# Interface mutations in a minibinder against MTA/SAH nucleosidase

Target, MTA/SAH nucleosidase from Bacillales: MTHYIFDMDGTLFQTNAVLARALEDVFHDLRQEGRWEGETPLALYQQIMGVSLPEVWKTLLPDFSAADQQAADLKFRRSLEQAVEAGHGQLYPGTVELLARLKQVGHRVFIASNGWPSYLSAIVSTYGLEAYIDHVYSIEDIASGDKSALVREICQTHDITSGYVVGDRLSDFKAAHANGLVAIGCQFDFAQEQELAVADRVVQELRAVY

Starting binder, 64 residues: SDDPARIFQILLKAFRRLARRAERDPGGKNAKSRRAWLEAIRRILRRLLRQHPDEFADEVDQEL

This is the structural model for those sequences.
Amino acid sequence: MTHYIFDMDGTLFQTNAVLARALEDVFHDLRQEGRWEGETPLALYQQIMGVSLPEVWKTLLPDFSAADQQAADLKFRRSLEQAVEAGHGQLYPGTVELLARLKQVGHRVFIASNGWPSYLSAIVSTYGLEAYIDHVYSIEDIASGDKSALVREICQTHDITSGYVVGDRLSDFKAAHANGLVAIGCQFDFAQEQELAVADRVVQELRAVY
Amino acid sequence: SDDPARIFQILLKAFRRLARRAERDPGGKNAKSRRAWLEAIRRILRRLLRQHPDEFADEVDQEL
Repeated sequence: MTHYIFDMDGTLFQTNAVLARALEDVFHDLRQEGRWEGETPLALYQQIMGVSLPEVWKTLLPDFSAADQQAADLKFRRSLEQAVEAGHGQLYPGTVELLARLKQVGHRVFIASNGWPSYLSAIVSTYGLEAYIDHVYSIEDIASGDKSALVREICQTHDITSGYVVGDRLSDFKAAHANGLVAIGCQFDFAQEQELAVADRVVQELRAVY
Repeated sequence: SDDPARIFQILLKAFRRLARRAERDPGGKNAKSRRAWLEAIRRILRRLLRQHPDEFADEVDQEL
């Protein structure tokens, strides 16, 4: 028996389609209100989405007030949850099979994500992951804002001294190493080659994790 | 959480791509929006340069 701590977005869940839909919903509403002309800046969003959502809105809506940027953020978050609940996203191939196999063998499975709790809950519920996950943790569940601190909280709460962090970004691999865990990198949609070099192993598909 | 160097590199890459797109298509229907986005990103990058003068290369300051 050992422990697996998974990231959600870009590791288990293919977030691109629901993000694009949520961004389109925001700009559709702005056009209907007469506050936007031209296309939805999907390409620019995809280039900058590694920054925080407040920075995204300062960049995409530079002529909007802070209050209106916050309103766009709220709309985006609600639209994203709705797109997930409507089934407009999908898991990466092999997600359910991998998680079911880990549980069948007797390993413990956790989620550590930068996503907010209701977004993560929408994914877990809509795609039937409840039976395979021991607990879901959001970065918003802790006072400190980094992934390493989140993984430390998980390890302390569940008495984890060995195991794996599975993710696609540098923050996942640093979180593994800061907590004495093995980093497995997923070379998927958001992964960057220089970041994957920090992982202890790199996989091209989830089947290869176990 | 938000590493200034990481934010700077992401936004600088986006700025360069957007600037190249603006040169290729200066009169399209999105030209006004691209100019606004370029100025917004430039302002953020300049703020990060001022806040972290020893962390970012001086040559990119000329670009901004």

The target site combined two largely nonpolar patches with a charged rim. On binder helix 1, Ile7, Ile10 and Leu11 covered the patch formed by target Ile48, Gly50 and Val51. On helix 2, Trp37 lay among target Trp36, Pro41, Leu44, Leu60 and Pro62, and Arg47 formed a salt bridge with target Glu55. All structures and binding outcomes were computed predictions, not measurements.

## Round 1: Leu11 to Arg

Predicted affinity for the target was reduced after mutation of Leu11 to Arg. The leucine, on helix 1, had rested against target Ile48, and the variant could not be placed reliably on the target. A charged side chain was probably a poor partner for that hydrocarbon surface. The starting design was retained.

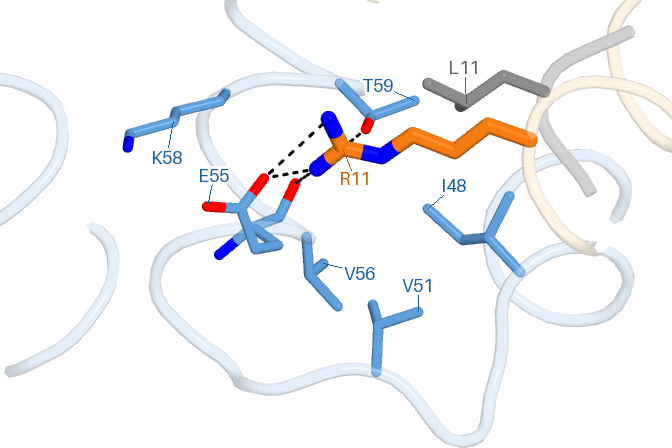
Binder Leu11 (gray) to Arg (orange), with target residues including Ile48, Val51 and Thr59 in blue. Each close-up shows one of several predicted models, with close polar atoms joined by dashes; the text follows the consensus of the predictions, so the two can differ.

## Round 2: Trp37 to Asn

The expected effect of Trp37 to Asn on affinity was detrimental. The tryptophan had spanned the patch beneath helix 2 and hydrogen-bonded to the backbone of target Leu60. The variant's binding position was uncertain, but a small polar amide seemed unlikely to replace the broad surface of an indole ring. The mutation was discarded.

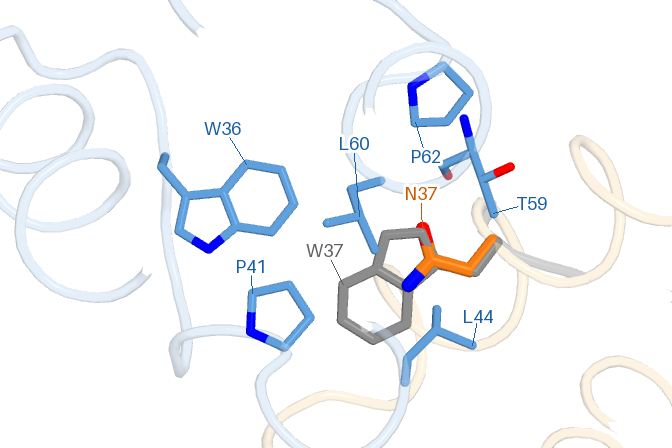
Binder Trp37 to Asn, overlaid on the earlier pose, with target Trp36, Pro41, Leu44, Leu60 and Pro62.

## Round 3: Ile10 to Phe, Leu11 to Ser and Asn30 to His

Together, Ile10 to Phe, Leu11 to Ser and Asn30 to His gave a decline in modeled affinity from the best design so far. Binder Ile10 had contacted target Ile48, Gly50 and Val51, Leu11 had shared Ile48, and Asn30 on helix 2 had hydrogen-bonded to target Glu39. No dependable complex emerged. Extra bulk at position 10, lost nonpolar surface at 11 or altered hydrogen bonding at 30 could each have contributed, and none of the mutations was kept.

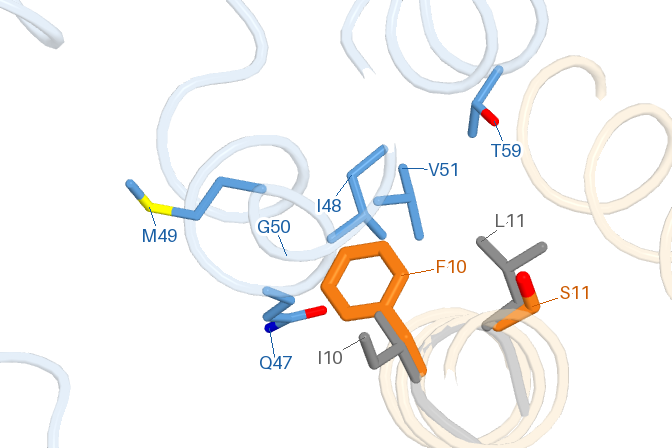
Binder Ile10 to Phe and Leu11 to Ser, overlaid on the earlier pose, near target Ile48, Gly50 and Val51.

## Round 4: Asp2 to Gln

Predicted affinity was essentially unchanged after Asp2 to Gln. At the start of helix 1, the aspartate had only grazed target Ser52. Glutamine, whose amide can donate hydrogen bonds, bonded to the backbone of target Gly50 and Ser52 and lay against Val51. These added contacts brought no evident benefit, and Asp2 stayed.

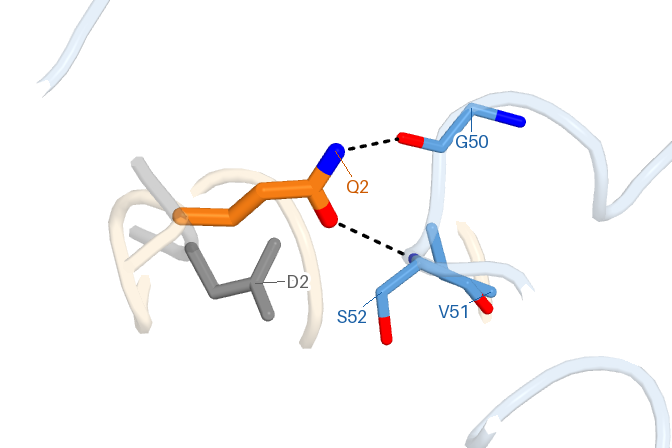
Binder Asp2 to Gln beside target Gly50, Val51 and Ser52.

## Round 5: Asp2 to Leu

Asp2 to Leu had a detrimental effect on computed affinity. The variant's placement was unresolved, and the aspartate's faint contact with target Ser52 did little to explain the loss. Since glutamine had been tolerated, this end of the helix may have preferred a polar residue. The starting design remained the best so far.

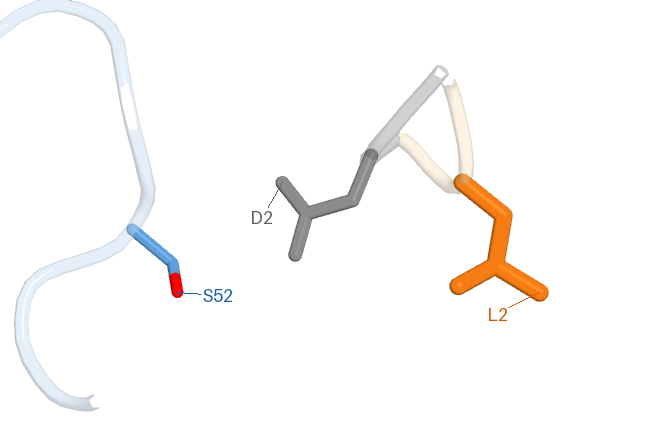
Binder Asp2 to Leu, overlaid on the earlier pose, near target Ser52.

## Round 6: Asp3 to Glu, Ile7 to Thr and Ala36 to Lys

Asp3 to Glu, Ile7 to Thr and Ala36 to Lys gave a large improvement in predicted affinity over the best design so far. On helix 1, position 3 had no stable target contact with either acid, and Thr7, branched like isoleucine, preserved the packing against target Val51. On helix 2, Ala36 had scarcely reached target Pro62 and Asp63, whereas the longer, positive lysine lay against Asp63 and formed a salt bridge with it.

Elsewhere, binder Asp2 gained a salt bridge with target Lys174, Leu11 reached target Val51, and Arg47 approached the like charge of target Lys58. Binder Asn30 lost its packing and backbone hydrogen bond with target Glu39. The new charge pairs were a plausible source of the gain, although no mutation was tested alone. All three were carried forward.

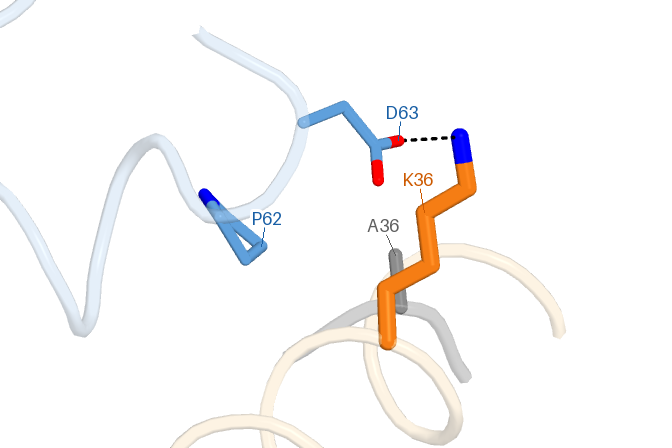
Binder Ala36 to Lys with target Pro62 and Asp63.

## Round 7: Asp2 to Tyr, Thr7 to Ser and Leu38 to Ala

Modeled affinity was reduced after Asp2 to Tyr, Thr7 to Ser and Leu38 to Ala. Tyrosine gave up the salt bridge with target Lys174 and settled against Ser52. Serine, lacking threonine's methyl group, only brushed target Val51. Position 38 on helix 2 stayed off the interface before and after. The lost charge pair and thinner packing were likely causes, though their shares could not be separated, and the set was dropped.

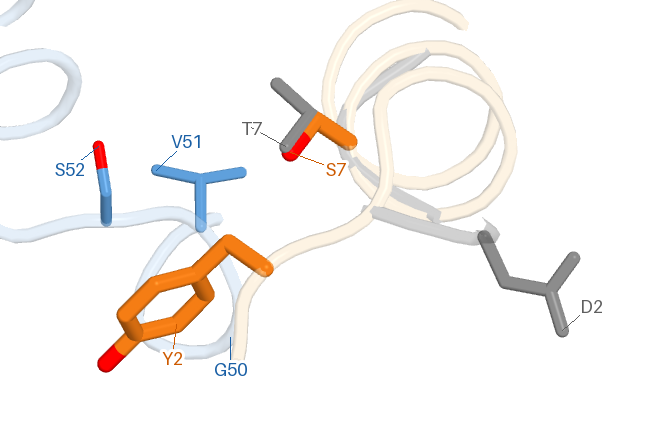
Binder Asp2 to Tyr and Thr7 to Ser near target Gly50, Val51 and Ser52, with the old binder overlaid on the new pose.

## Round 8: Gln9 to Asn

No appreciable effect on affinity was predicted for Gln9 to Asn. Neither amide engaged the target consistently from this helix 1 position, so shortening the side chain presumably cost the interface nothing. Gln9 was retained.

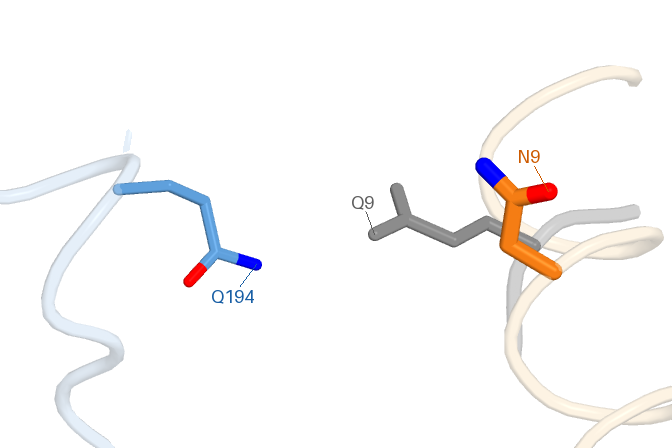
Binder Gln9 to Asn with target Gln194.

## Round 9: Ser33 to Gln

Ser33 to Gln gave an improvement in computed affinity over the best design so far. The serine, on helix 2, had made no lasting target contact, while glutamine packed against target Trp36. Its greater length probably let it reach the aromatic side chain and extend coverage of the patch occupied by binder Trp37. The mutation was carried forward.

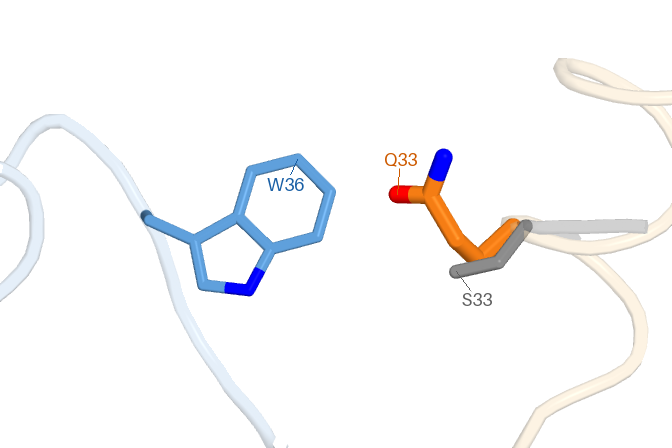
Binder Ser33 to Gln beside target Trp36.

## Round 10: Arg6 to Glu

Predicted affinity was about the same after Arg6 to Glu. On helix 1, the arginine had formed a salt bridge with target Glu195 while lying near the positive Arg169. Glutamate reversed the arrangement, pairing with Arg169 and lying near the negative Glu195. Each charge thus met both attraction and repulsion, which may explain the even result. Arg6 stayed.

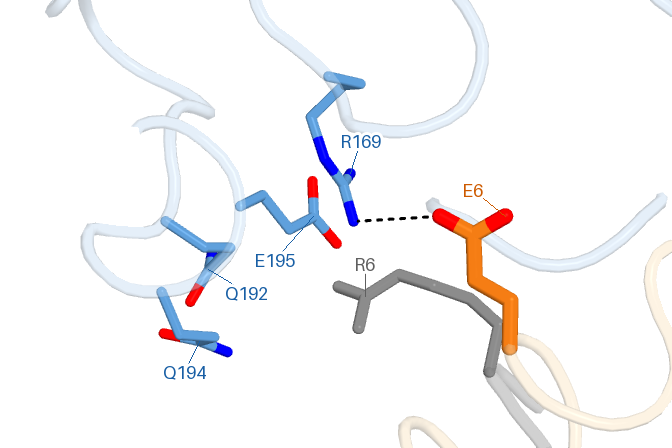
Binder Arg6 to Glu with target Arg169, Gln192, Gln194 and Glu195.

## Round 11: Arg17 to Glu

Arg17 to Glu had essentially no effect on expected affinity. The arginine, on helix 1, had lain along target Gln47, which the shorter glutamate hardly reached. Meanwhile, binder Leu18 gained contact with target Leu44. Either this offset the loss or the Gln47 contact mattered little. The mutation was not adopted.

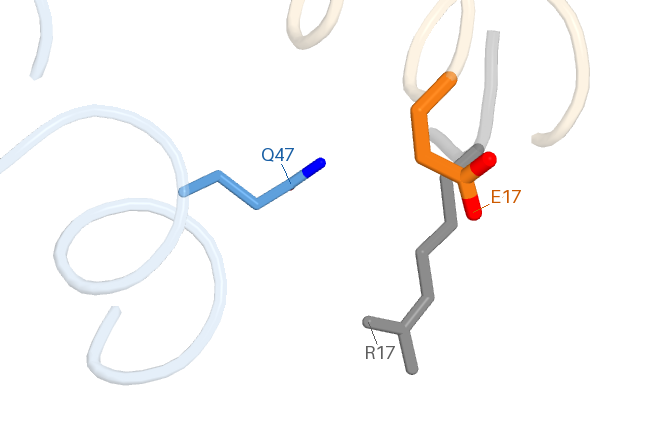
Binder Arg17 to Glu beside target Gln47.

## Round 12: Glu3 to Asp

Reverting Glu3 to Asp produced no real departure in predicted affinity from the best design so far. Neither acid held a contact with the target. This suggested that the gain in round 6 had come from position 7, position 36 or both. Glu3 was kept.

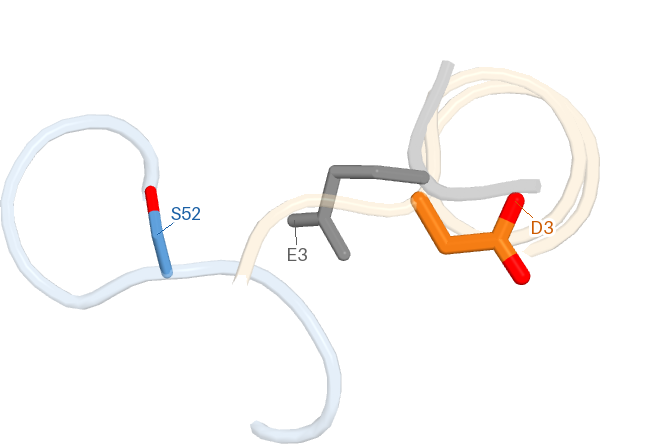
Binder Glu3 to Asp with target Ser52.

## Round 13: Arg6 to His, Gln33 to Phe and Ala40 to Gln

Computed affinity was greatly reduced after Arg6 to His, Gln33 to Phe and Ala40 to Gln. Histidine exchanged the salt bridge with target Glu195 for a hydrogen bond to the Gly50 backbone. Phenylalanine kept contact with target Trp36 and added Gly38. On helix 2, Gln40 retained alanine's contact with target Pro62 and hydrogen-bonded to the Lys58 backbone.

These contacts did not explain so large a loss. The bulkier residues at 33 and 40 might have disturbed the fit of helix 2, but no cause was isolated. The set was discarded.

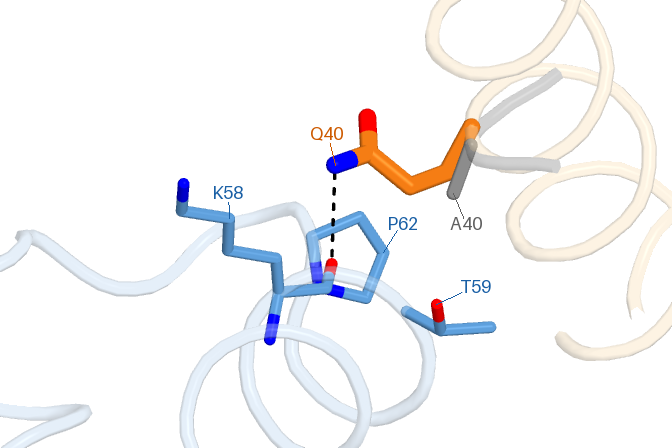
Binder Ala40 to Gln with target Lys58, Thr59 and Pro62.

## Round 14: Glu23 to Lys

No notable effect on affinity was expected from Glu23 to Lys. This helix 1 position lay away from the target with either residue, which probably made its charge unimportant to the interface. Glu23 remained.

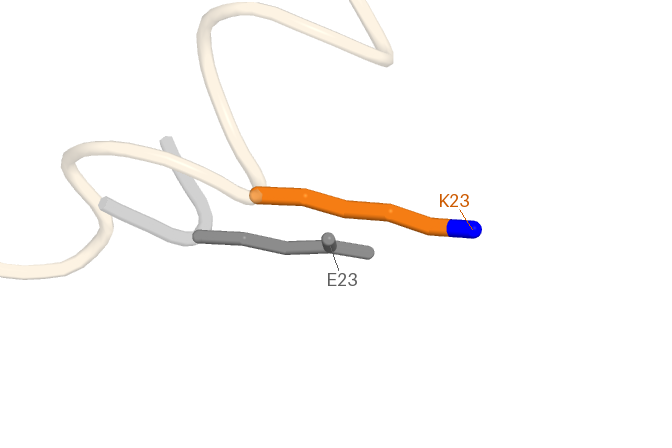
Binder Glu23 to Lys, with no target residue close enough to be drawn.

## Round 15: Ile10 to Glu, Leu11 to Phe and Arg43 to Met

Ile10 to Glu, Leu11 to Phe and Arg43 to Met caused a steep decline in predicted affinity from the best design so far. The binder sat differently on the target. Glu10 lost isoleucine's packing against target Ile48, Gly50 and Val51, and position 11 moved from target Ile48 and Val51 to Ala43, Leu44 and Gln47. Met43, on helix 2, lost a marginal contact with target Pro62.

Burying a carboxylate against nonpolar surface is costly, so Glu10, perhaps with the larger Phe11, may have displaced helix 1. The mutations were not separated, and none was kept.

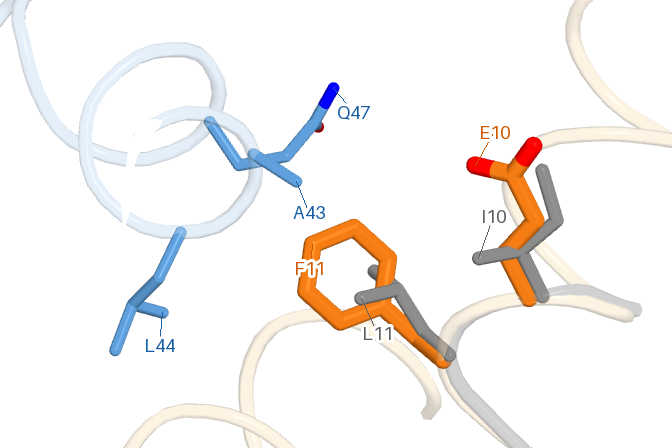
Binder Leu11 to Phe and Ile10 to Glu with target Ala43, Leu44 and Gln47, the old binder overlaid on the new pose.

## Round 16: Arg43 to Trp

The modeled effect of Arg43 to Trp on affinity was detrimental. Arginine had only skimmed target Pro62, and tryptophan found no stable partner on the target. So small a change in contacts did not account for the result, although a large aromatic group may have been ill suited to the interface edge. Arg43 was retained.

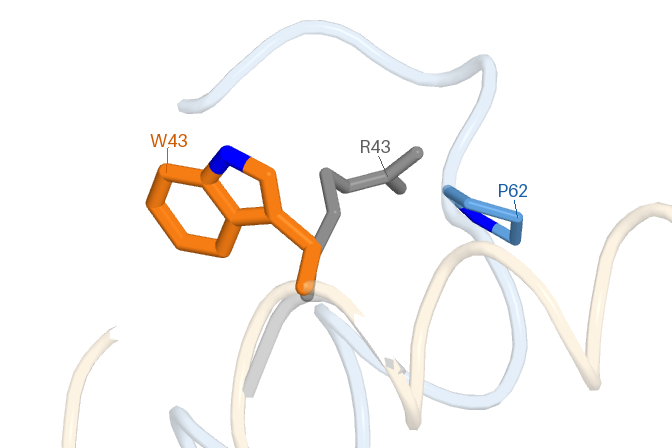
Binder Arg43 to Trp near target Pro62.

## Final design

The best design overall came from round 9 and carried Asp3 to Glu, Ile7 to Thr, Ser33 to Gln and Ala36 to Lys. Its interface was modeled with confidence, and its predicted affinity was far better than that of the starting binder.

Final sequence: SDEPARTFQILLKAFRRLARRAERDPGGKNAKQRRKWLEAIRRILRRLLRQHPDEFADEVDQEL

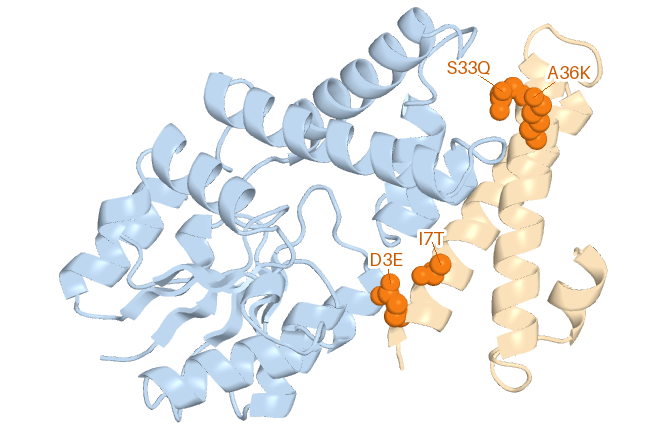
The final complex, with the target in pale blue, the binder in pale orange and the side chains changed from the start as orange spheres.

## What the predictions favored

The predictions favored a binder that covered both nonpolar patches. On helix 1, this meant aliphatic Ile10 and Leu11 against target Ile48 and Val51, supported by a branched residue such as threonine at position 7. On helix 2, it meant the large aromatic Trp37, with Gln33 long enough to reach target Trp36. The small Ala40 against target Pro62 and Ile41 against target Thr59 completed that face, though neither was varied alone.

At the rim, the favored design paired binder Asp2 with target Lys174, Lys36 with target Asp63, and Arg47 with target Glu55. Binder positions 6, 17 and 23 accepted either charge, and positions 3 and 9 accepted shorter side chains of the same chemistry.

The mutations to avoid were arginine at 11, asparagine at 37, leucine at 2 and tryptophan at 43. Combinations that replaced both Ile10 and Leu11, or that enlarged positions 33 and 40 alongside histidine at 6, were also disfavored. Additional hydrogen bonds to the target backbone did not by themselves ensure better predicted binding.